The target was a MarR family EPS-associated transcriptional regulator from Burkholderiales.

Target sequence: MNPAGNLDAAVSHADDASALDALRLLQERPELSQRELSRQLGLSLGKTHYLLHALLDKGLLKVKNFRQADNKMAYAYLLTPKGIRAKVALTRSFLARKEAEFEQLQATIARLRQEVQHDHTPHTGPDH

Starting nanobody, the first template: EVQLVESGGGLVQAGGSLRLSCVASGITFGNYSHAWYRQPPGNERDWVATIEDDETDYADSVKGRFTVSRDNAKNTLYLQMNSLEPEDTATYYCWDLPNQIWGQGTLVTVSS

All structures and effects on binding described here were computed, not measured in an experiment.

## T50L and E52Y

Per the model, binding after the CDR2 swaps T50L and E52Y moved downward relative to the template. Binder T50 had hydrogen-bonded to target H49, and binder E52 to target Y75 and the backbone of Q34 and R35. The new side chains still lay against the target but made none of these bonds, which probably explained the drop, though neither swap could be singled out. Both were discarded.

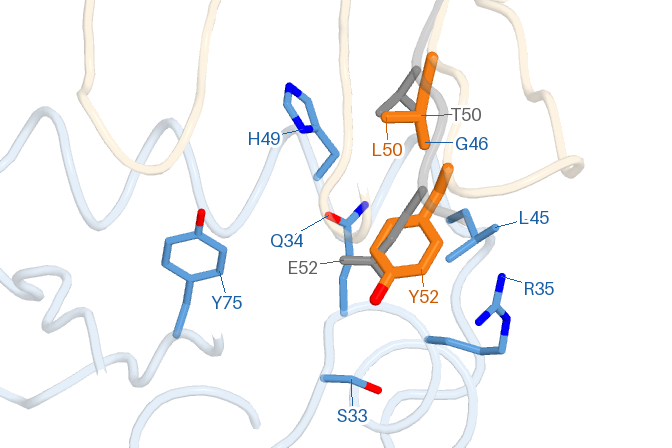
T50L and E52Y near target Q34, R35, L45, H49 and Y75, with old side chains in gray, new ones in orange and target residues in blue. The close-ups each come from a single predicted structure, whose polar contacts are dashed; the text follows the consensus of the predictions, so the two can differ.

## D54N

The model said that D54N, in CDR2, left the interface about as strong as before. Neither side chain made steady contact with the target. Binder E52 gained a salt bridge to target R35, without evident benefit, and the template was unchanged.

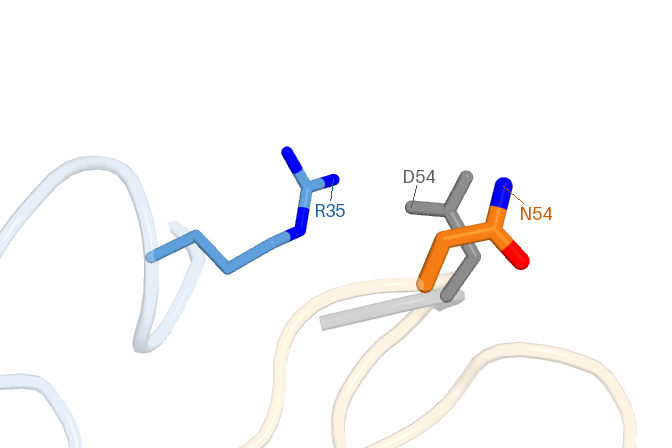
D54N, shown with target R35.

## L97F

The CDR3 mutant L97F, modelled in complex with the target, was seemingly a stronger binder. Leucine had rested on target strand residues Y75 and Y77. Phenylalanine gave up Y75, kept Y77 and reached the target's helical residues Q34, H49, L52, H53 and L56, suggesting that the larger ring filled a space between helices and strand. Binder E55 also gained a salt bridge to target R39. This mutant became the template.

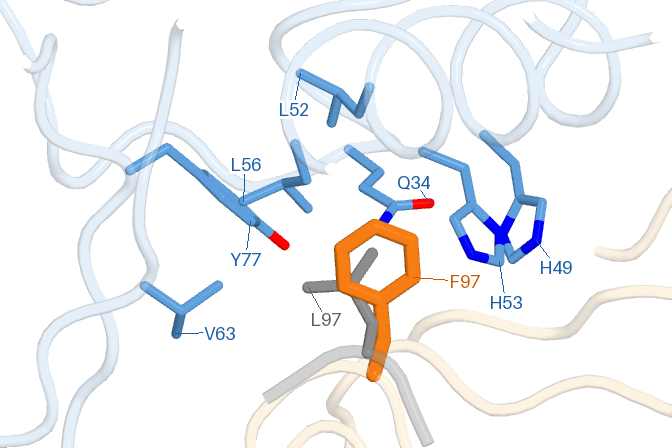
L97F among target Q34, H49, L52, H53, L56 and Y77.

## A35L and T50D

With A35L in CDR1 and T50D in CDR2, the binder's hold was predicted to loosen greatly. Binder A35 had grazed target H49, and T50 had sat against target L45 and H49. The nanobody shifted, placing its L35 on target F66 and its D50 in a salt bridge with target K62, while its Y32 and S33 lost their hydrogen bonds. The original site may have had no room for the added bulk, the charge or both. Neither swap was kept.

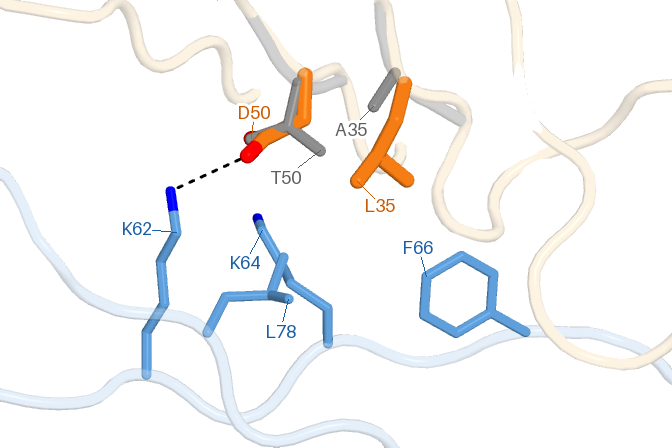
A35L and T50D with target K62, K64, F66 and L78, the old binder superimposed on the new pose.

## S33L

Computed binding fell far below the template's after S33L, in CDR1. The binder's serine had nestled against target Q34 and hydrogen-bonded to it, whereas the mutant could not be placed reliably. Leucine is larger and has no hydroxyl, so crowding or the missing bond could have been responsible. Serine stayed.

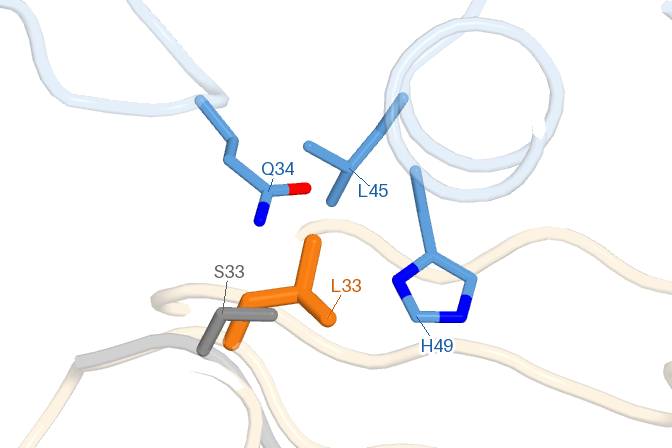
Binder swap S33L beside target Q34, L45 and H49.

## E52W and F97P

The model said that E52W in CDR2 with F97P in CDR3 severely weakened the interface, and it found no dependable binding mode. Tryptophan lacked the carboxylate that had bonded to the backbone of target Q34 and R35, and proline was presumably too small to span the surface between target H49, L56 and Y77. Either loss might have sufficed, and the pair was dropped.

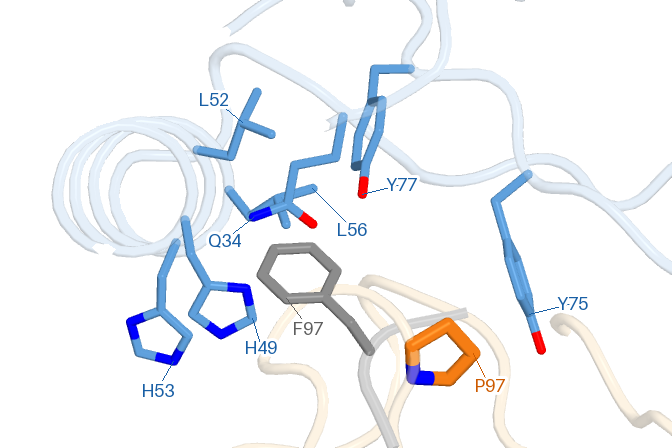
F97P among target Q34, H49, L52, H53, L56 and Y77.

## N99G

Modelled with the target, the CDR3 mutant N99G seemed no different as a binder. Asparagine had only brushed target N65 and Y75, and glycine made no lasting contact, so there was apparently little to lose. The template kept N99.

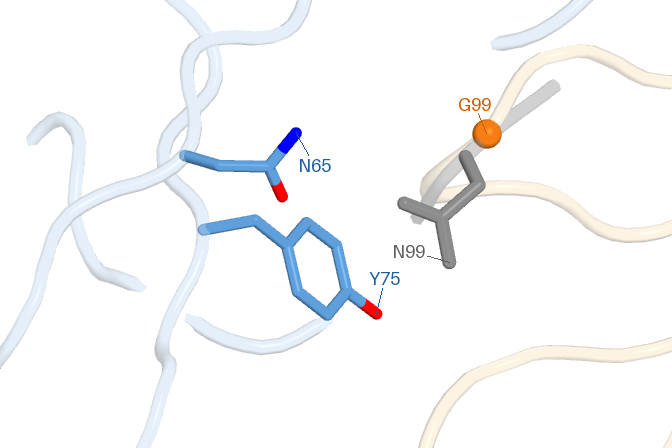
N99G near target N65 and Y75.

## A35L

With A35L alone in CDR1, the binder's hold was expected to loosen sharply. Alanine had lightly touched target H49, while leucine left the placement of the nanobody uncertain. Such a light contact may have concealed a tight space. This swap could by itself have accounted for the earlier result with T50D, leaving the aspartate's effect unknown. Alanine was retained.

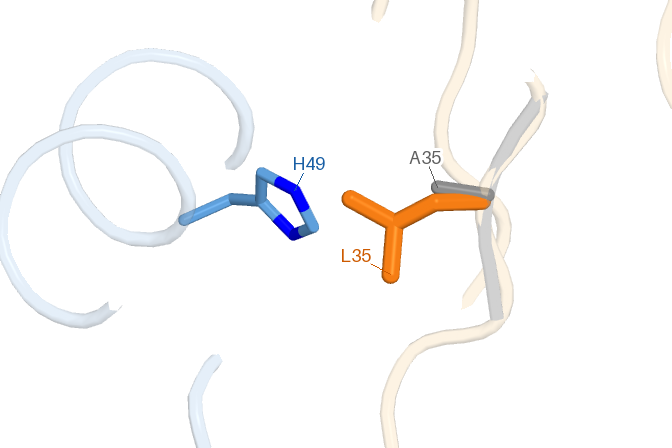
A35L beside target H49, with the mutant overlaid on the template's pose.

## P98L

Per the model, binding after the CDR3 swap P98L moved neither up nor down appreciably. Leucine leaned on target Y75 as proline had, suggesting that either nonpolar side chain could serve. Binder Y32 lost its hydrogen bond to the backbone of target M73, at no apparent net cost. The swap was not carried forward.

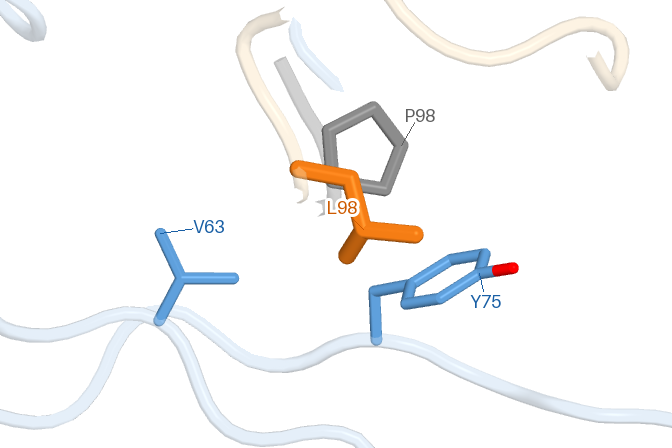
P98L near target V63 and Y75.

## E52H and D53S

According to the model, the CDR2 swaps E52H and D53S weakened the interface greatly. Binder E52 had bonded to the backbone of target Q34 and R35, and binder D53 had formed a salt bridge with that arginine. With both acids gone, no credible complex emerged. The lost polar contacts were a likely cause, although the two swaps' shares could not be separated. The template stood.

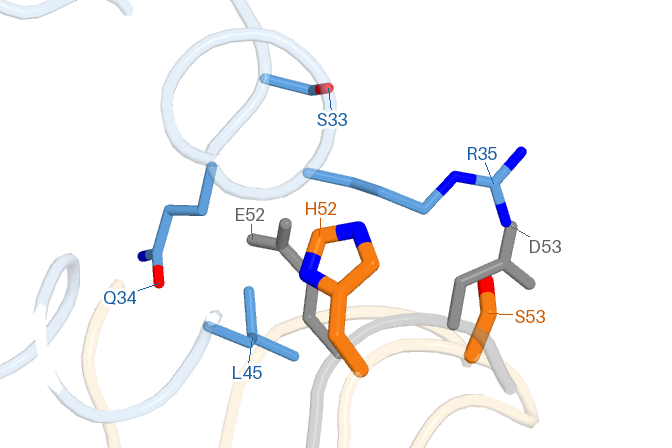
E52H and D53S with target S33, Q34, R35 and L45.

## Y32L and E52P

The mutant carrying Y32L in CDR1 and E52P in CDR2 appeared, when modelled, to be a far weaker binder. The binder's tyrosine had lain against target Y75 and bonded to the backbone of M73. The mutant had no well-defined position on the target. Proline could not reproduce the glutamate's hydrogen bonds and may have distorted CDR2, while the leucine's part was unclear. Both swaps were set aside.

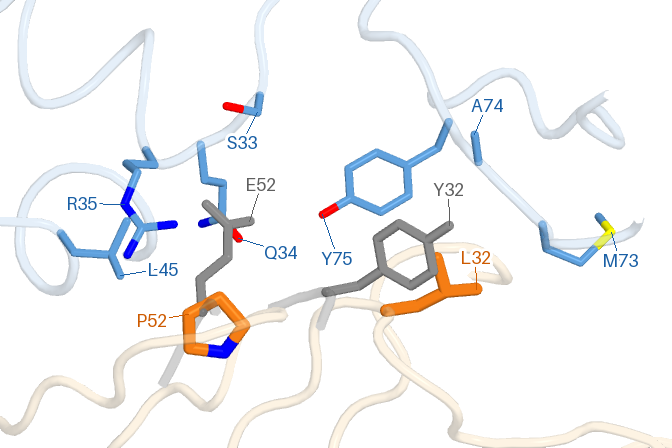
Y32L and E52P with target Q34, R35, M73 and Y75.

## D57N

Once D57N was present in CDR2, the predicted hold loosened drastically. Aspartate had hydrogen-bonded to target S44 and the backbone of G46 while lying against L45 and G46. Despite its similar shape, asparagine gave no trustworthy complex. It replaces a charged oxygen acceptor with a neutral donor group, so the site probably favored the carboxylate itself. D57 stayed.

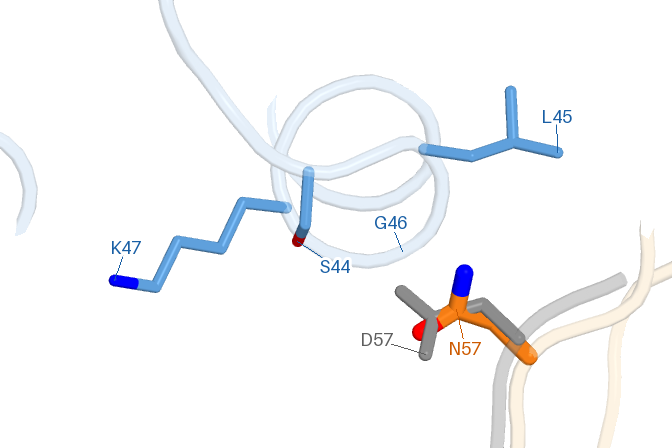
D57N beside target S44, L45, G46 and K47.

## E52I and D57E

Modelled binding moved steeply downward after E52I and D57E, both in CDR2. The original acids had each bonded to target backbone, E52 at Q34 and R35 and D57 at G46, and the mutant could not be positioned with confidence. Isoleucine's side chain cannot hydrogen-bond, which might explain the result alone, so tolerance for the longer acid at binder position 57 remained unknown. Neither swap was adopted.

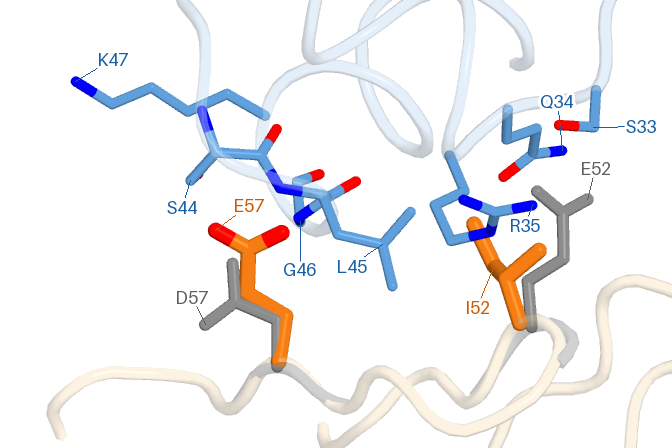
E52I and D57E with target Q34, R35, S44 and G46, the mutant overlaid on the template's pose.

## A35R

The model said that A35R, in CDR1, made the interface much weaker. A long, charged side chain replaced the methyl group that had skimmed target H49, and no reliable arrangement was found. Since leucine had fared similarly, size was the simplest shared explanation. The template kept alanine.

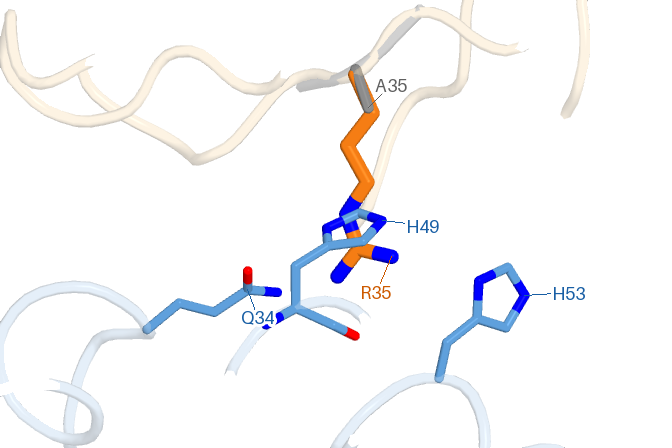
A35R near target Q34, H49 and H53, with the mutant overlaid on the template's pose.

## E52L

The CDR2 mutant E52L, modelled with the target, was seemingly a much weaker binder. Leucine offered similar bulk but nothing to accept hydrogen bonds from the backbone of target Q34 and R35, and the binding mode was left unresolved. This lone swap pointed to the glutamate's polar tip as the important feature. It was discarded.

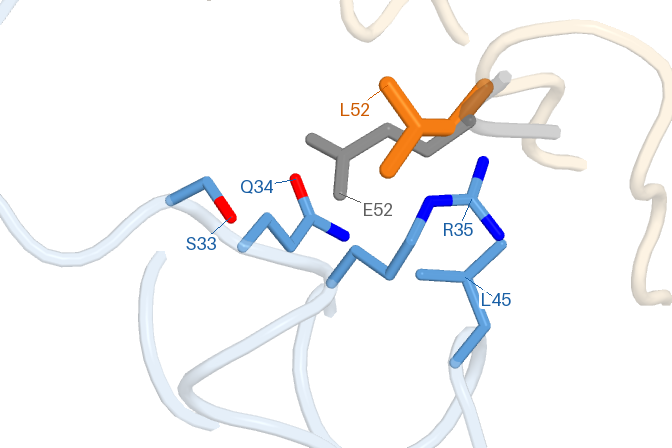
E52L beside target S33, Q34, R35 and L45.

## E52K

With E52K in CDR2, the binder's hold was predicted to slacken severely. No convincing complex formed in the model. Lysine could not accept the backbone hydrogen bonds either, and repulsion from target R35 may have added to the problem, though neutral leucine had shown that a positive charge was not needed for a large loss. E52 remained.

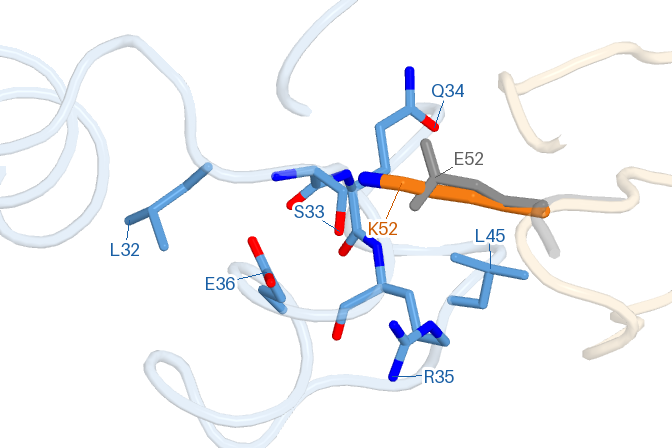
E52K near target S33, Q34, R35 and E36, with the mutant overlaid on the template's pose.

## Y32F and D53G

Per the model, binding after Y32F in CDR1 and D53G in CDR2 moved upward relative to the template. Phenylalanine lost the hydrogen bond to target M73 but packed against both M73 and Y75. Glycine gave up the salt bridge to target R35 and scarcely touched it, while binder E52 gained a salt bridge to that arginine. Binder W47 lost its contact with target Y50. Better nonpolar packing or a more flexible CDR2 could have explained the gain, but neither swap was tested alone. Both were kept.

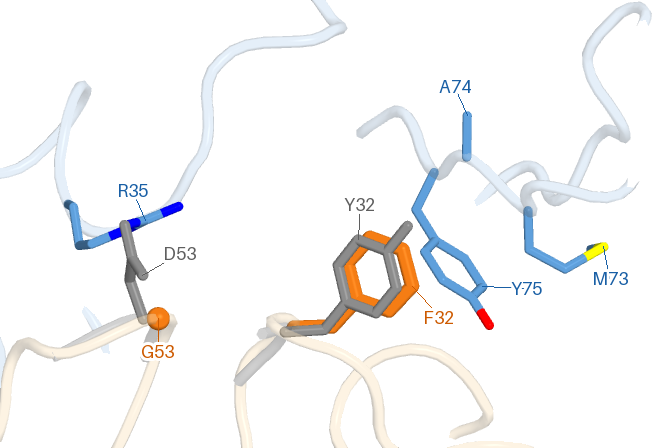
Y32F and D53G with target R35, M73, A74 and Y75.

## What the predictions favored

The best design combined Y32F, D53G and L97F. It was predicted to bind far better than the starting nanobody, with moderate confidence in the modelled interface.

Final sequence: EVQLVESGGGLVQAGGSLRLSCVASGITFGNFSHAWYRQPPGNERDWVATIEGDETDYADSVKGRFTVSRDNAKNTLYLQMNSLEPEDTATYYCWDFPNQIWGQGTLVTVSS

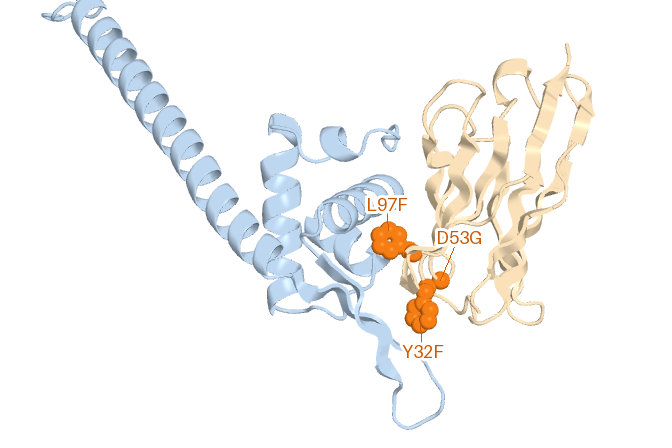
The final complex, with the target in pale blue, the binder in pale orange and the side chains from Y32F, D53G and L97F as orange spheres.

The predictions favored two acidic anchors in the binder's CDR2: glutamate at 52, facing target Q34 and R35, and aspartate at 57, facing target S44 and G46. They also favored phenylalanine at binder position 97, between the target's helices and Y77, and small CDR1 residues, with serine at 33 bonding to target Q34 and alanine at 35. Phenylalanine at binder position 32 and glycine at 53 were supported only as a pair.

Binder Y37, W95 and W102 met target H53, binder W47 met target G46, and binder E55 paired with target R39, but none was varied. The swaps tried at binder positions 54, 98 and 99 made little difference. The changes to avoid, as predicted, were adding bulk at binder positions 33 or 35, neutralizing D57 and replacing E52.